# Mutating a nanobody against a KEOPS Pcc1-like subunit

The target is the KEOPS complex Pcc1-like subunit from Thermoplasmata: MNTFTKKIVLTISFDSEKQSCIIAGSLKPEMQKDIPHVKIVLKQNKEKIILEFSAMQTNVLRAAINSYVRWIETAYSINCI

The starting binder is a 125-residue nanobody: QVQLQESGGGTVQPGGSLKLSCSAAPERISSFAIVGWFRQAPGQEREFVAGINKKGSITYYADSVKGRFTISRDNAMNAVYLQMNSVKAEDTAVYYCAADDDSLLGFEEEDYAYWGQGTQVTVSS

Folding the sequences together gives this model.
């Protein structure tokens, strides 16, 4: 019996590399929290943040992705004031 | 009342490129919180391909298409696009556009409230 790992790759584009660095820095403490059954990898490339999510179950994957996206949108709104 | 319409499907050779588009009426496609592409090959379940948020700042892809397909939006043209490059035989499927008013992201069918009729993409030599 084979179990497939679901993997989703998010690319988040910011207006500048400086903004991307600020948001990535804010994400790193959240990523140190142990989230059961999901693996999250952050990569940074200039004005972009790339997040790779891997999980065995789609509902776990969706919850983790939504949590991170909401966090990023909040952080972005604060930095644009 | 919302209707999504796909276009741009057809036959393409392996290694080739094809650009799909999705529009909406009476609402503009840009008004939705998320827009995504799914595909269904014969005898297979419909699977997620790519998605984009309202601002266009977040794009996301199934692992099987990353690096080959690009989702984008053009608000002036009232369209969301799926650029398919380096296509393979396994990309042969009916491609569906989907949208939702209120989701943050979506990569499952139940995440999307509105669906198009689908457009056939056939990769053949």
């Amino acid at each position: 019996m084979n179990t497939f790992t679901k993997k989703i790759v998010l690319t988040i584009s910011f207006d500048s590399e400086k903004q991307s660095c600020i948001i990535a820095g804010s994400l790193k403490p959240e990523m140190q929290k142990d989230i059961p059954h999901v693996k999250i990898v952050l990569k940074q490339n200039k004005e972009k943040i790339i997040l790779e999510f891997s999980a065995m179950q789609t509902n776990v994957l969706r919850a983790a992705i939504n949590s991170y996206v909401r966090w990023i949108e909040t952080a972005y709104s604060i930095n644009c004031i | 009342q919302v209707q999504l319409q796909e276009s741009g499907g057809g036959t393409v050779q392996p290694g080739g490129s094809l650009k799909l588009s999705c529009s909406a009426a009476p609402e503009r496609i840009s008004s939705f919180a998320i827009v995504g592409w799914f595909r269904q090959a014969p005898g297979q379940e419909r699977e997620f391909v790519a998605g984009i948020n309202k601002k266009g700042s977040i794009t996301y892809y199934a692992d099987s298409v990353k690096g080959r397909f690009t989702i984008s939006r053009d608000n002036a043209m009232n369209a969301v696009y799926l650029q398919m490059n380096s296509v393979k035989a396994e990309d042969t499927a009916v491609y569906y556009c989907a949208a939702d008013d209120d989701s943050l992201l979506g990569f499952e069918e139940e995440d999307y409230a509105y669906w198009g009729q689908g457009t056939q993409v056939t990769v053949s030599s």

Residues are numbered sequentially along each chain, without an antibody numbering scheme. The target site combines a strand, K7 to S13, with a helical surface that includes T58, L61, R62, I65, N66 and V69. Binder residues 57, 59 and 61, in and just after the CDR2 loop, pair with the strand through backbone hydrogen bonds, while the CDR3 loop lies against the helix.

None of these binders has been made or tested, so all structures and binding effects are predictions. Each design is built from and compared with the template, the best design so far.

## T59F

Q: Binder T59 shares a backbone hydrogen bond with target T11. Would T59F count as an affinity-maturing mutation?

A: No, it erodes predicted affinity. F59 keeps the bond and adds packing against target T11, while binder E108 gains packing against target R62. These added contacts do not explain the decline.

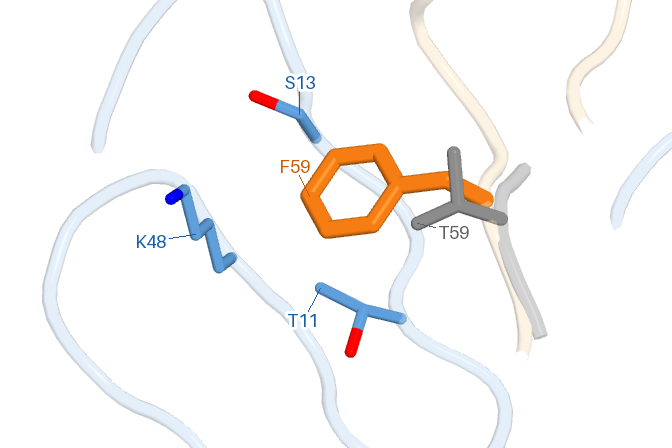
T59F beside target T11, S13 and K48, with the old side chain gray, the new one orange and target residues blue. These views use one predicted model apiece and draw its polar contacts as dashes; the text follows the consensus of the predictions, so the two can differ.

## N53S and Y60H

Q: Binder N53 has no lasting contact with the target, and Y60 rests on target L10. Does N53S with Y60H help or harm binding?

A: The pair harms predicted binding. S53 still finds no steady partner, and H60 only grazes target T11. The binder shifts, with its S57 trading a backbone bond to target S13 for a hydrogen bond to Y76. The tyrosine may help keep the strands aligned, though neither mutation is tried alone.

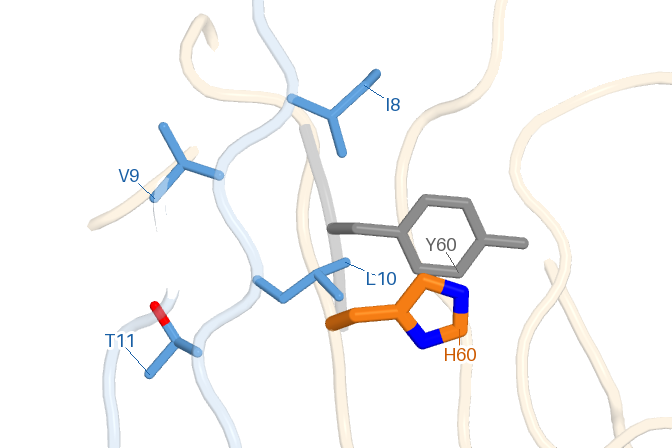
Y60H with target I8, V9, L10 and T11.

## Y60T and L105T

Q: Binder Y60 and L105 both touch target L10, and L105 also meets target I65. Do Y60T and L105T strengthen the binder's hold?

A: No, modelled binding gets weaker. T60 still reaches target L10, but T105 merely brushes I65 and N66. Two smaller, more polar side chains probably cover this hydrophobic surface less well.

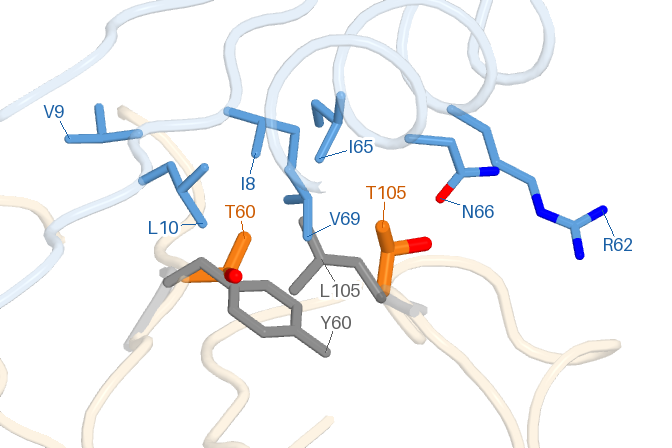
L105T and Y60T among target residues including L10, I65 and N66.

## S57N and L104S

Q: Binder S57 bonds to the backbone of target S13, and L104 leans on target N66. Is the design with S57N and L104S a stronger or weaker binder than the template?

A: Much stronger, by prediction, and it becomes the template. N57 keeps the backbone bond, and S104 hardly touches target N66, so the contacts offer no clear explanation. Asparagine may suit the strand edge, or serine may be more comfortable than leucine beside a polar residue. Either mutation, or both, could be responsible.

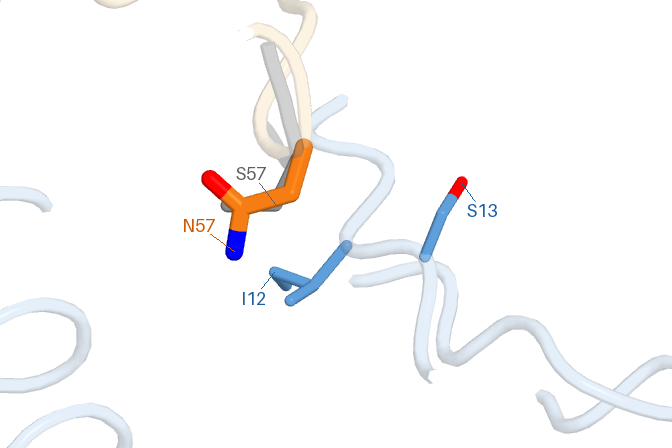
S57N next to target I12 and S13.

## T59Y and E108L

Q: Binder T59 pairs with target T11, while E108 both touches and hydrogen-bonds to target T58. How does the design with T59Y and E108L compare with the template in affinity?

A: It is predicted to fall short. Y59 keeps the backbone bond, packs against target T11 and hydrogen-bonds to K48. L108 stays against target T58 without a hydrogen bond. Losing the glutamate may matter, but the earlier T59F result also suggests that an aromatic ring suits position 59 poorly.

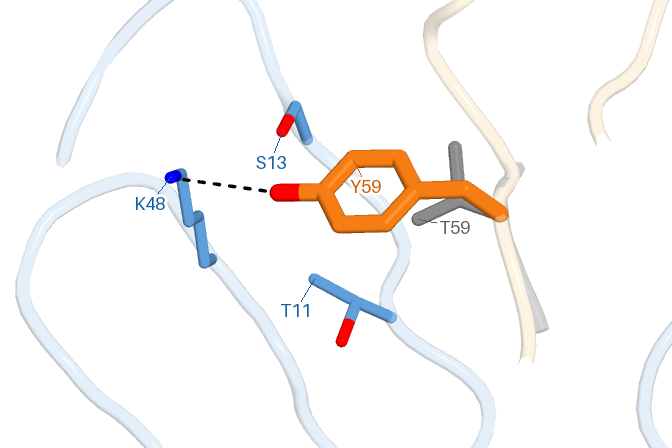
T59Y with target T11, S13 and K48.

## F107S

Q: Binder F107 nestles among target I8, T58, L61, R62 and I65. Would F107S mature affinity?

A: No, predicted affinity drops sharply. The binder can no longer be placed with confidence, so no new contacts can be described. Serine is probably too small and polar to fill this largely hydrophobic pocket between strand and helix.

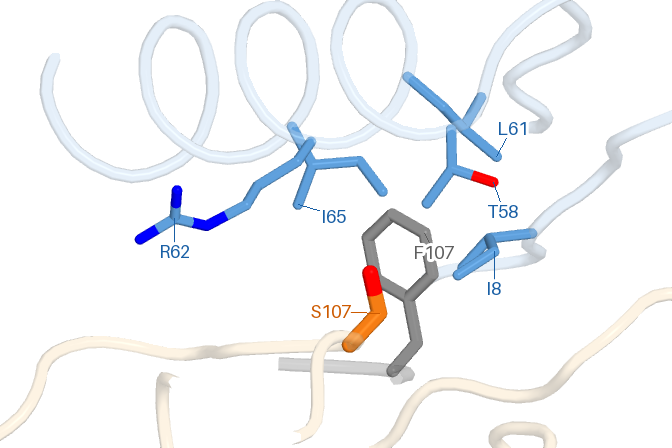
F107S with target I8, T58, L61, R62 and I65.

## S104G

Q: Binder S104 makes only glancing contact with target N66. Plainly put, does S104G help or harm?

A: Neither, really: computed binding is about the same, and the template keeps serine. G104 skims target N66 just as lightly, which suggests that the serine side chain contributes little.

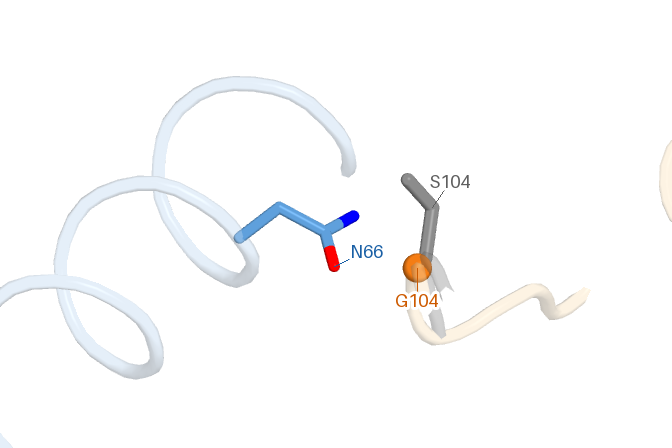
S104G near target N66.

## F107L

Q: The ring of binder F107 contacts target I8, T58, L61, R62 and I65. Does F107L strengthen the hold on the target?

A: Yes, it strengthens predicted binding and joins S57N and L104S in the template. L107 touches the same residues. Target R62 gains a backbone hydrogen bond with binder L105 and packing from binder D111, while binder E108 loses its bond to target T58. Leucine may fill the pocket while letting the loop settle more snugly against the helix.

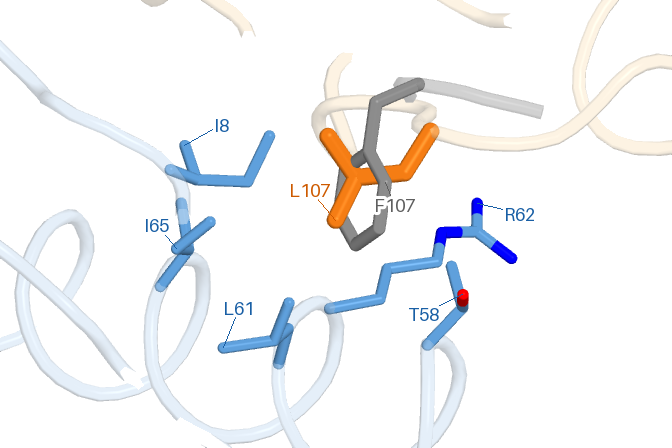
F107L amid target I8, T58, L61, R62 and I65.

## N57I

Q: Binder N57 meets target S13 backbone to backbone. Is the N57I design stronger or weaker than the template?

A: Far weaker, according to the prediction. I57 keeps the bond and adds packing against target Y76. Farther away, binder L105 loses its backbone bonds to target R62 and N66, and L107 loses contact with target T58. A branched hydrophobic residue at the strand edge may disturb how the whole binder sits.

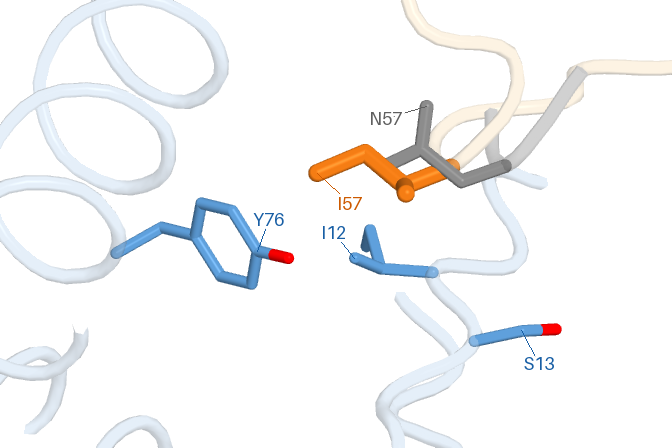
N57I beside target I12, S13 and Y76.

## N57D and L105I

Q: Binder N57 pairs with target S13. Binder L105 lies against target I65 and N66 and makes backbone bonds to R62 and N66. How does affinity with N57D and L105I compare with the template's?

A: It is expected to fall far short. D57 retains the pairing, but I105 keeps only the contact with target I65, which binder L107 now loses. Binder S104 gains a hydrogen bond to target N66. Isoleucine's branching near the backbone could distort the loop, although the new charge at 57 may also contribute.

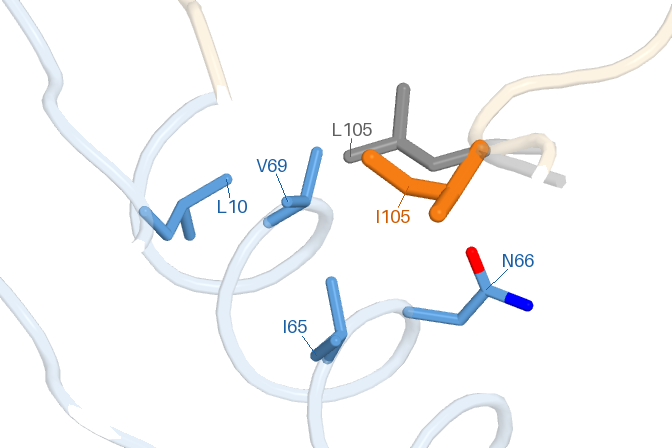
L105I with target L10, I65, N66 and V69.

## N57I and L107F

Q: Binder N57 bonds to target S13, and L107 occupies the pocket between target I8 and the helix. Would N57I with L107F be an affinity-maturing combination?

A: No, it greatly erodes modelled affinity. Both positions keep their contacts, but target R62 loses its bond with binder L105 and its packing with binder D111. This fits the single-mutation comparisons, which favor asparagine at 57 and leucine at 107.

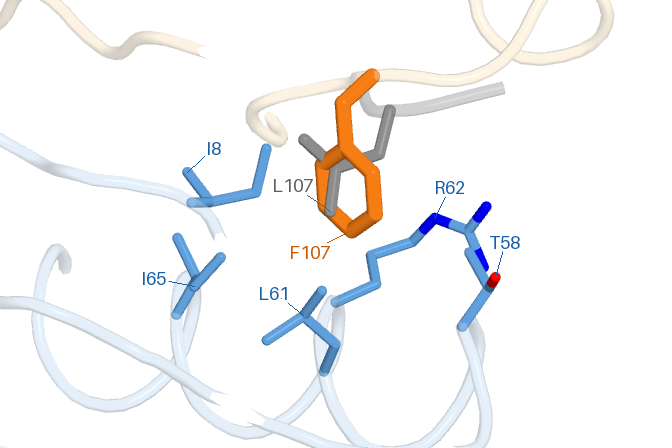
L107F among target I8, T58, L61, R62 and I65.

## L107Y

Q: Binder L107 is surrounded by target I8, T58, L61, R62 and I65. Does L107Y help or harm binding?

A: It does considerable harm to predicted binding. Y107 keeps most of the packing and hydrogen-bonds to the backbone of target T58 and R62, but binder L105 loses its backbone bonds to the helix. Making room for the ring and its hydroxyl probably displaces the neighboring part of the loop.

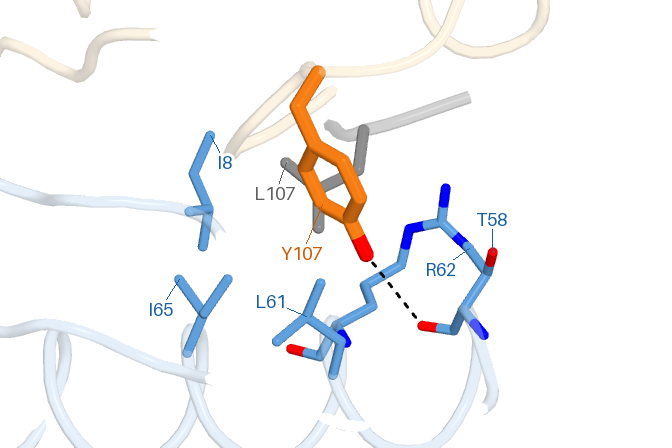
L107Y with target I8, T58, L61, R62 and I65.

## L105W

Q: Binder L105 touches target I65 and N66, with backbone bonds to R62 and N66. Does L105W tighten the binder's grip?

A: No, computed binding gets much weaker. W105 spreads over target R62, I65, N66 and V69 and hydrogen-bonds to N66. The binder shifts, separating its I58 from target V69 and breaking the backbone bond between its D63 and target K7. Tryptophan seems too bulky to fit without unsettling the strand pairing.

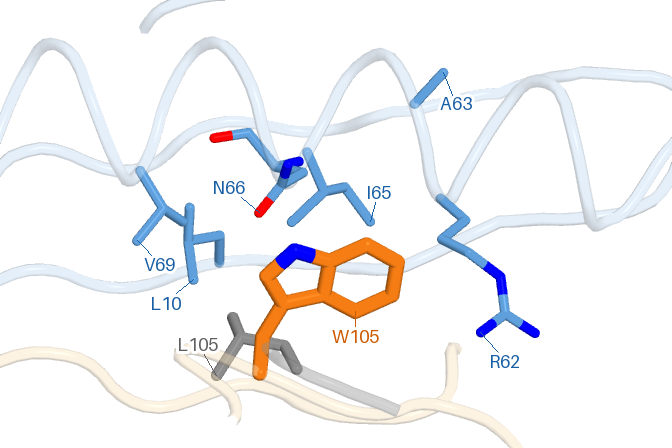
L105W beside target L10, R62, A63, I65, N66 and V69.

## S104H and L107H

Q: Binder S104 just grazes target R62 and N66, while L107 fills the pocket that includes target I65. Do S104H and L107H make a stronger or weaker binder?

A: A much weaker one, by prediction. H104 makes little contact, H107 no longer packs against target I65, and binder L105 loses its bond to target R62. A polar ring in a hydrophobic pocket is a plausible cause, but an effect of H104 cannot be excluded.

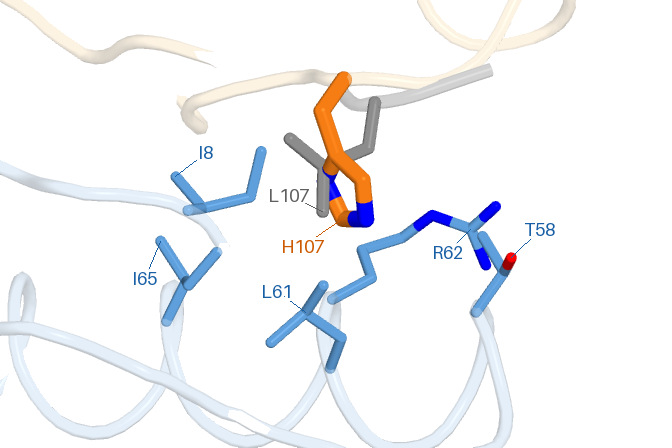
L107H amid target I8, T58, L61, R62 and I65.

## N57W and T59S

Q: Binder N57 and T59 pair with the backbone of target S13 and T11, respectively. How does the design with N57W and T59S measure up to the template?

A: Its predicted affinity is far lower. Both backbone bonds survive, and W57 reaches target I12, I72, E73 and Y76. However, binder L107 loses target L61 and I65, and L105 loses its bond to target N66. The new packing may come at the expense of CDR3's fit, though the share due to T59S is unknown.

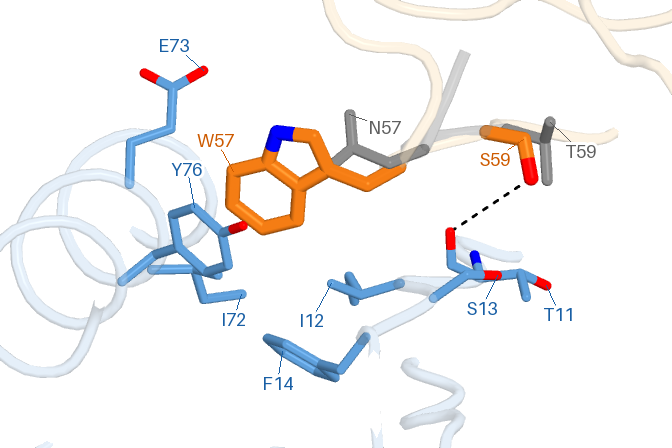
N57W and T59S with target residues including T11, I12, S13, I72, E73 and Y76.

## N57L and Y60M

Q: Binder N57 bonds to target S13, and Y60 sits against target L10. Would N57L with Y60M mature affinity?

A: No, expected affinity falls steeply. Both contacts persist, and L57 adds target I12. Once again CDR3 gives ground, with L105 losing its bond to target N66 and L107 its contact with target I65. This resembles other designs with a hydrophobic residue at 57, although Y60M could share the blame.

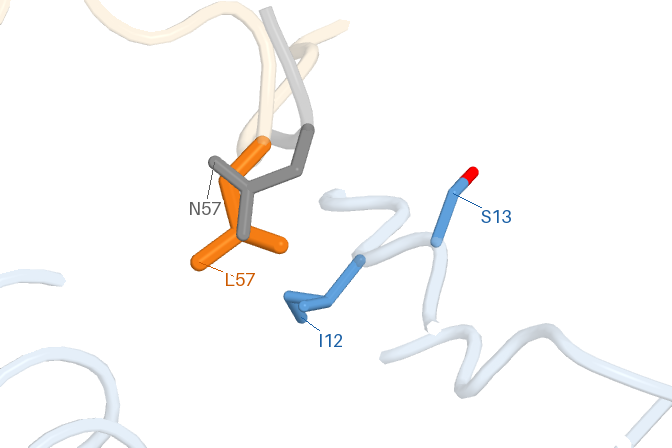
N57L next to target I12 and S13.

## E108S and D111E

Q: Binder E108 rests on target T58, and D111 forms a salt bridge with target R62 while packing against it. Do E108S and D111E help or harm?

A: Neither, really. Predicted binding is about level, and the template is unchanged. S108 scarcely reaches target T58, while E111 keeps both interactions with R62. The packing at 108 appears dispensable, and either acidic side chain at 111 seems able to partner the arginine.

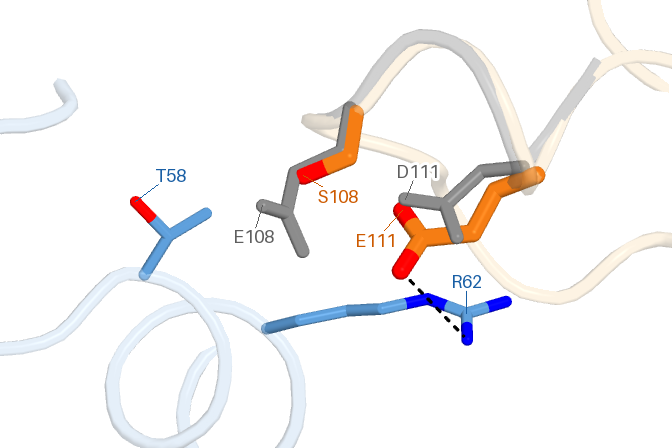
D111E and E108S beside target T58 and R62.

## What this target wants from a binder

The best design carries S57N, L104S and F107L. It has a confidently modelled interface and is predicted to bind far better than the starting nanobody.

Its sequence is: QVQLQESGGGTVQPGGSLKLSCSAAPERISSFAIVGWFRQAPGQEREFVAGINKKGNITYYADSVKGRFTISRDNAMNAVYLQMNSVKAEDTAVYYCAADDDSSLGLEEEDYAYWGQGTQVTVSS

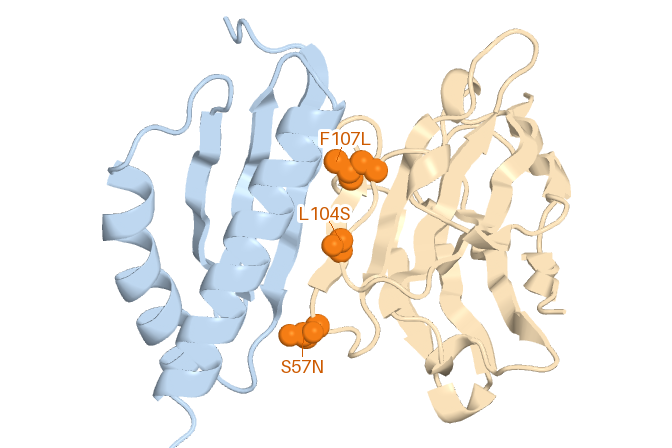
The final complex, with the target pale blue, the binder pale orange and the side chains that differ from the start as orange spheres.

Along the target strand, the predictions favor backbone pairing of binder N57, T59, Y61 and D63 with target S13, T11, V9 and K7, respectively. Binder F48, I58 and Y60 cover the nearby hydrophobic side chains, and binder K66 forms a salt bridge with target E52. The favored combination is asparagine at 57, threonine at 59 and tyrosine at 60. Hydrophobic residues at 57 and aromatic rings at 59 are disfavored, although much of that evidence comes from paired mutations.

On the helical side, the predictions favor leucine at binder positions 105 and 107. In the pocket at 107, phenylalanine is second best, while serine, tyrosine and, in a paired design, histidine fare badly. At 105, tryptophan is disfavored, as are the paired designs containing threonine or isoleucine. Serine or glycine serves at 104, an acidic residue at 111 complements target R62, and 108 appears to tolerate serine.

Above all, the predictions favor keeping the strand pairing and CDR3 seated together, and avoiding bulk that adds contacts in one place while loosening them in another.